Substitutions in a minibinder against the SUKH-4 immunity protein

The binder covers an acidic patch of the SUKH-4 immunity protein, where aspartates and glutamates lie among exposed aromatic side chains on helices and adjoining loops.

Target sequence: MPTDALPQPPEFEAVETWAGAGRVIRAGEPELASWQLPAQQKAALVTSGVPIIDGLVDVVSFQVKPTMYQLAQAGGQDRIFGAATATGAVVEHSTEAGMRFVNSSIVHWLWSLHLVGSWVAGSAALARWDESPEAEEQTFAEIAALLEQIRELDPPAVGDGSHDDHFWPAVLDRWLY

Starting binder sequence: SYEEVEEREKEVRKQLRLKKRRIKELAKAGLEGSEEYRITEAIYQELAPIYFELRSEADRLEKERQ

Structures and binding changes alike come from computational prediction, with nothing measured. Each mutant is compared with the best design so far, called the reference. Residues numbered above 100 belong to the target, and all others to the 66-residue binder.

Initially, the binder's first helix presents R13, R17, R21 and K24 to the acidic stretch from D130 to E137, while K20 rests on W129 and L16 on Y177. The second helix meets D173, R174 and Y177 through R55, F52 and Y44.

The mutant with R to N at position 13 and F to Q at position 52 is predicted to bind far less avidly than the reference. It has no reliable pose. R13 forms salt bridges with E136 and E137, and F52 lies against R174 and Y177, so the neutral amides probably sacrifice both charge pairing and aromatic packing.

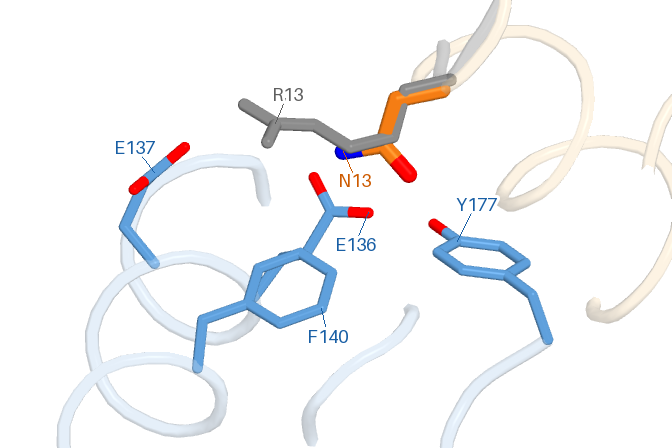
R to N at position 13, overlaid on the earlier pose near E136, E137, F140 and Y177, with the old side chain gray, the new one orange and target residues blue. Throughout, dashed lines are the polar contacts of just the one model drawn; only those that persist from model to model count as bonds in the text.

Following R to F at position 17 and Y to M at position 44, the binder is expected to bind less tightly. Its placement is uncertain. Phenylalanine cannot reproduce the salt bridge from R17 to E136, and methionine lacks the hydroxyl with which Y44 can hydrogen-bond to the Y177 backbone.

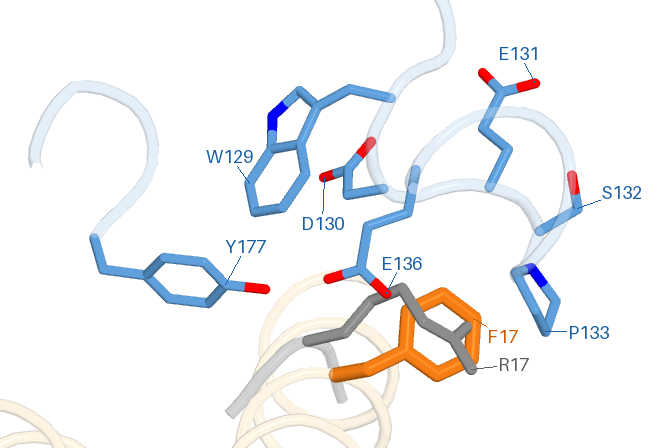
R to F at position 17, with target residues including W129, D130 and E136.

Together, Y to V at position 44, Y to I at position 51 and R to N at position 55 seem to diminish predicted affinity sharply. No dependable pose emerges. Y51 only grazes F140 and Y177, but Y44 and R55 hydrogen-bond to the backbones of Y177 and D173, which shorter side chains may not reach.

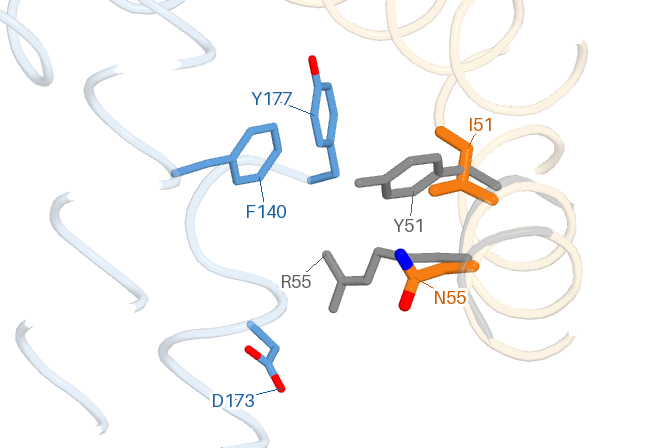
R to N at position 55 and Y to I at position 51, overlaid on the earlier pose near F140, D173 and Y177.

The mutant with R to L at position 13, Y to V at position 51 and R to K at position 55 is predicted to bind much less avidly. Its pose is unresolved. Lysine preserves the charge that R55 holds near D173, but leucine cannot pair with E136 or E137, and valine removes a ring near Y177.

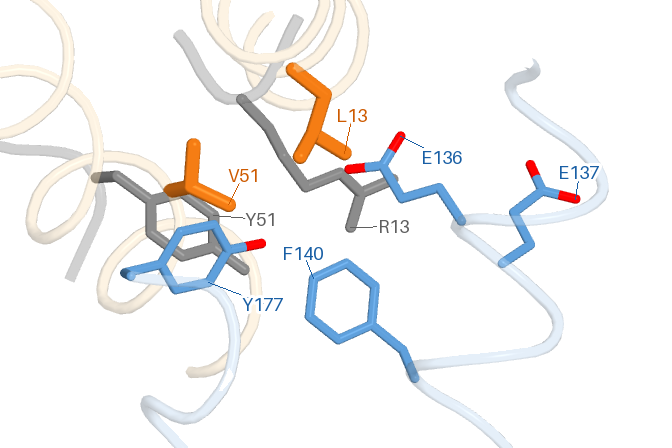
R to L at position 13 and Y to V at position 51, with E136, E137, F140 and Y177.

After L to W at position 16 and F to H at position 52, binding is expected to be far weaker. The model cannot place this mutant with confidence. Both original residues touch Y177, where tryptophan may be too bulky and histidine too polar.

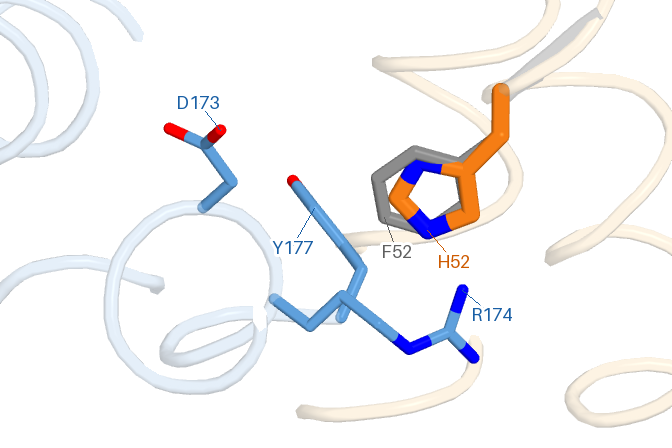
F to H at position 52, overlaid on the earlier pose near D173, R174 and Y177.

Combining R to E at position 13 with R to H at position 17 appears to cut predicted affinity severely. The pose is again uncertain. Both arginines pair with E136, so repulsion from the new glutamate and the weak charge of histidine are plausible causes.

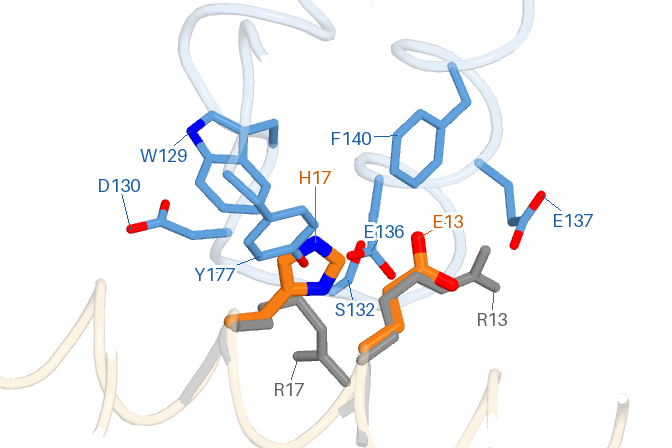
R to E at position 13 and R to H at position 17, overlaid on the earlier pose near D130, E136 and E137.

The mutant with K to E at position 14 and A to L at position 48 is predicted to bind more avidly, and becomes the reference. Neither original residue makes steady contact. E14 only brushes P133, whereas L48 reaches Y177, suggesting that added hydrophobic packing helps. R17 exchanges its E136 salt bridge for a hydrogen bond to the D130 backbone and contact with S132, and Y44 loses its hydrogen bond to Y177.

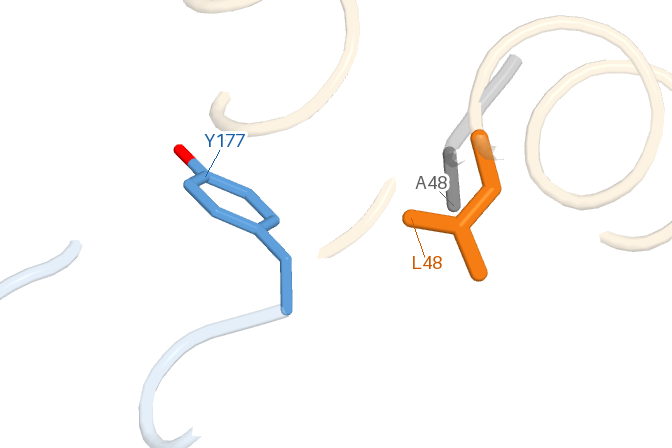
A to L at position 48, with Y177.

With R to N at position 17 and R to Y at position 21, the binder is expected to bind far less tightly. No convincing pose results. R17 stretches across W129, D130, S132, P133 and E136, while R21 lies on D130 and E131. Neutral replacements probably complement this acidic stretch poorly.

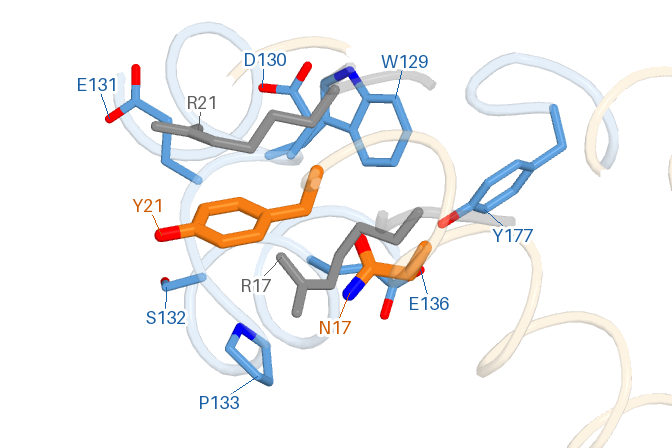
R to N at position 17 and R to Y at position 21, with target residues including D130, E131 and E136.

The pair R to Y at position 17 and R to M at position 55 seems to lower predicted affinity. Y17 keeps much of the arginine's packing but leaves W129, and hydrogen-bonds to the backbone of S132 instead of D130. M55 touches D173 without the former hydrogen bond, and R13 loses hold of E136. New contact between K63 and G161 apparently does not compensate.

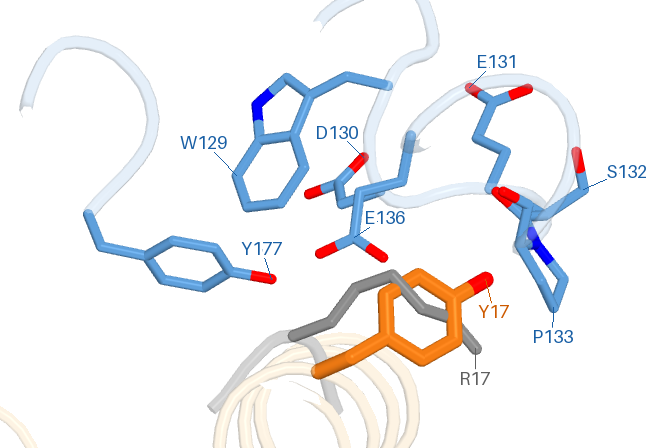
R to Y at position 17, with target residues including W129, D130 and S132.

The mutant with S to G at position 1, L to V at position 16 and A to V at position 58 is predicted to bind more avidly, and all three substitutions are retained. V16 meets Y177 as leucine did, positions 1 and 58 still make no steady contact, and R13 leaves Y177. These contacts do not explain the gain.

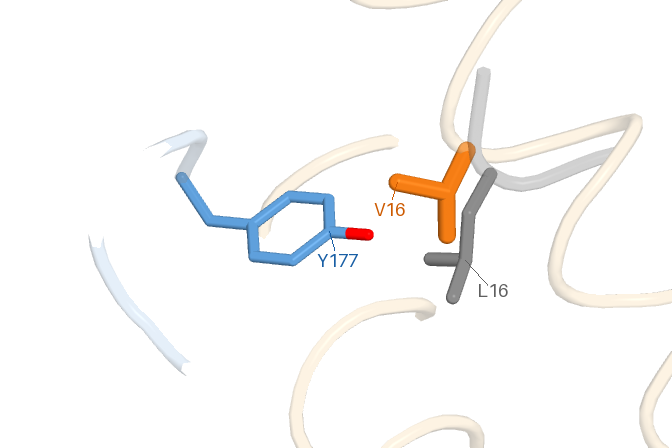
L to V at position 16, with Y177.

Following E to Q at position 14, R to H at position 21 and S to T at position 56, much weaker binding is expected. The pose is unreliable. E14 and S56 only skim P133 and D164, respectively, so loss of the arginine against D130 and E131 is a plausible, though unisolated, cause.

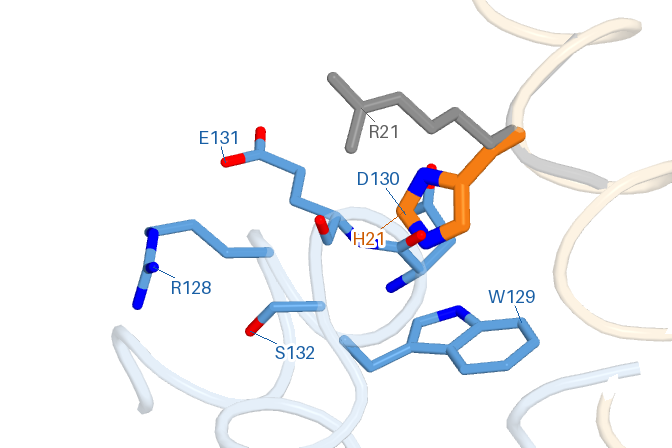
R to H at position 21, overlaid on the earlier pose near W129, D130 and E131.

Introducing V to I at position 16 and R to P at position 17 appears to reduce predicted affinity greatly. The mutant has no well-defined placement. Isoleucine is a modest change beside Y177, but proline removes the side chain that bonds to the D130 backbone and may distort the first helix.

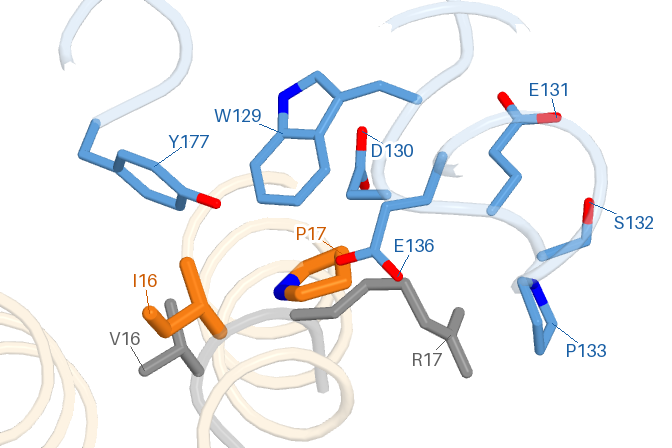
V to I at position 16 and R to P at position 17, overlaid on the earlier pose near W129, D130 and Y177.

The mutant with E to M at position 9 and R to I at position 38 is predicted to bind more avidly, and replaces the reference. Neither position contacts the target steadily before or after. Any benefit is presumably indirect, perhaps through the binder's own fold.

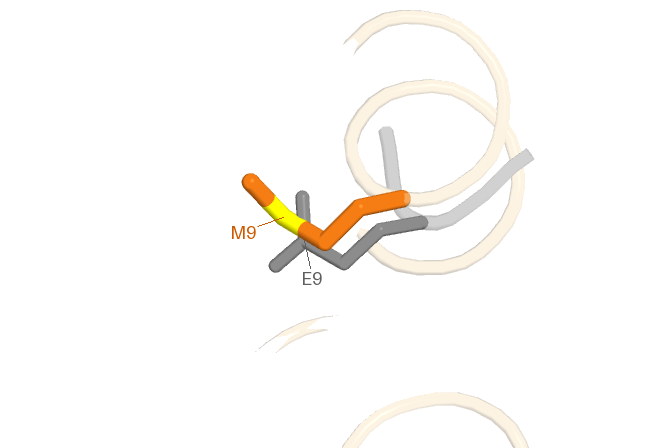
E to M at position 9, with no target residue close enough to be drawn.

After R to Y at position 17 and R to N at position 21, the binder is expected to bind far less tightly. The pose shifts: Y17 leaves W129 and hydrogen-bonds to E136, as does Y51, while N21 trades D130 for a bond to the E131 backbone. R13 comes away from E136 and F140. The new bonds apparently cannot replace the arginines' charge and packing.

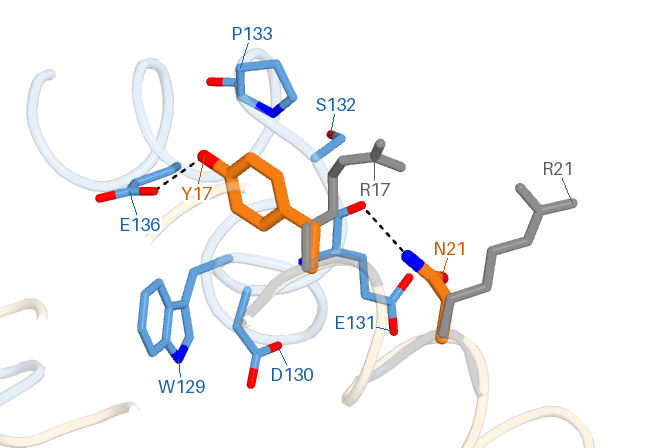
R to Y at position 17 and R to N at position 21, with the old binder overlaid on the new pose near D130, E131 and E136.

Pairing R to Y at position 21 with R to H at position 55 seems to diminish predicted affinity markedly. No trustworthy pose remains. In the reference, R21 rests on D130 and R55 now also forms a salt bridge with D173, so the mutant probably loses charge attraction on both helices.

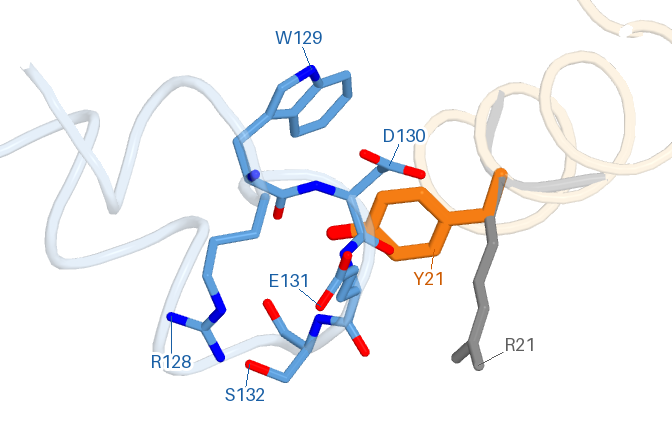
R to Y at position 21, overlaid on the earlier pose near W129, D130 and E131.

The mutant with R to H at position 17 and R to I at position 55 is predicted to bind less avidly. The binder moves, with H17 hydrogen-bonding to E136 and Y177 instead of D130, and S56 reaching H163. I55 touches D173 without a salt bridge or hydrogen bond. R13 leaves E136, R21 leaves D130, and D59 approaches the like-charged E148, all of which may contribute.

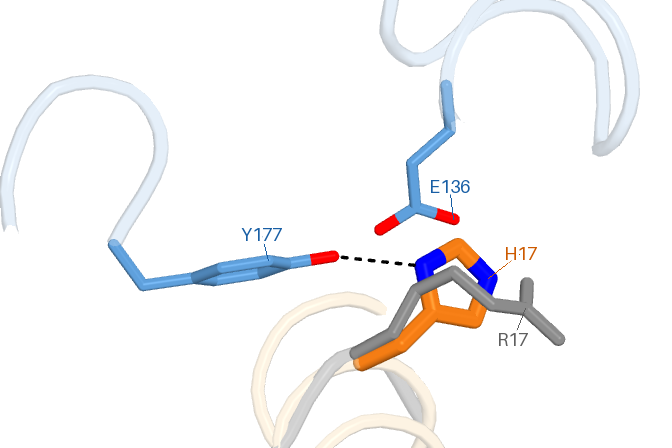
R to H at position 17, with the old binder overlaid on the new pose near E136 and Y177.

With R to M at position 21 and K to M at position 63, far weaker binding is expected. M21 only grazes D130 and E131, position 63 loses its faint contact with D160 and G161, and R17 slips off W129. Methionine offers length without charge, which suggests that charge matters near these acidic residues.

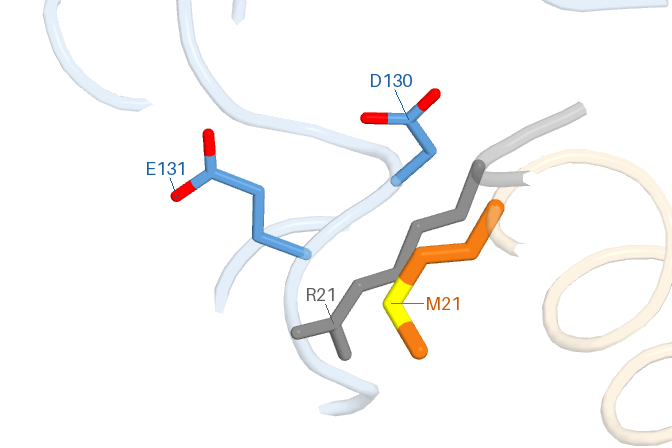
R to M at position 21, with D130 and E131.

The best design is therefore the reference carrying G1, M9, E14, V16, I38, L48 and V58. Its interface is modelled with confidence, and its predicted binding is far stronger than that of the starting binder.

Final binder sequence: GYEEVEERMKEVREQVRLKKRRIKELAKAGLEGSEEYIITEAIYQELLPIYFELRSEVDRLEKERQ

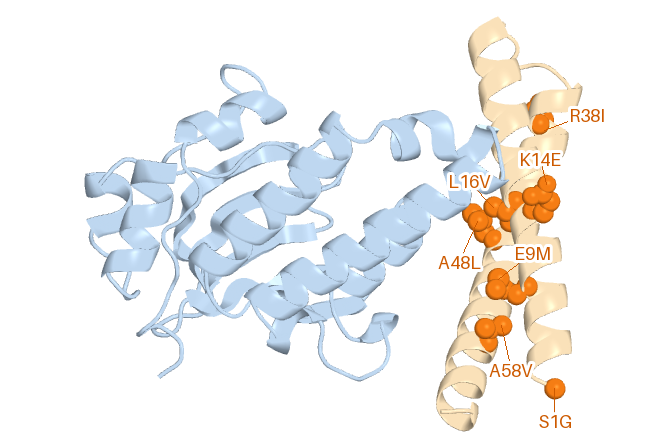
The final complex, with the target pale blue, the binder pale orange and side chains that differ from the start as orange spheres.

The predictions favor long, positively charged side chains along the target's acidic surface: R13 against E136 and F140, R17 across W129 to E136, R21 and K24 at D130, and R55 at D173, with K20 resting on W129. Around Y177 they favor hydrophobic and aromatic packing from V16, L48, Y51 and F52. E14 is tolerated despite lying near the like-charged E136.

The predictions disfavor replacing the arginines at positions 13, 17, 21 and 55, especially with neutral or acidic residues, and disfavor polar residues at position 52. Tryptophan at 16 and proline at 17 also appear risky. Because every mutant combines substitutions, these preferences are inferred from patterns and none is established for a single position alone.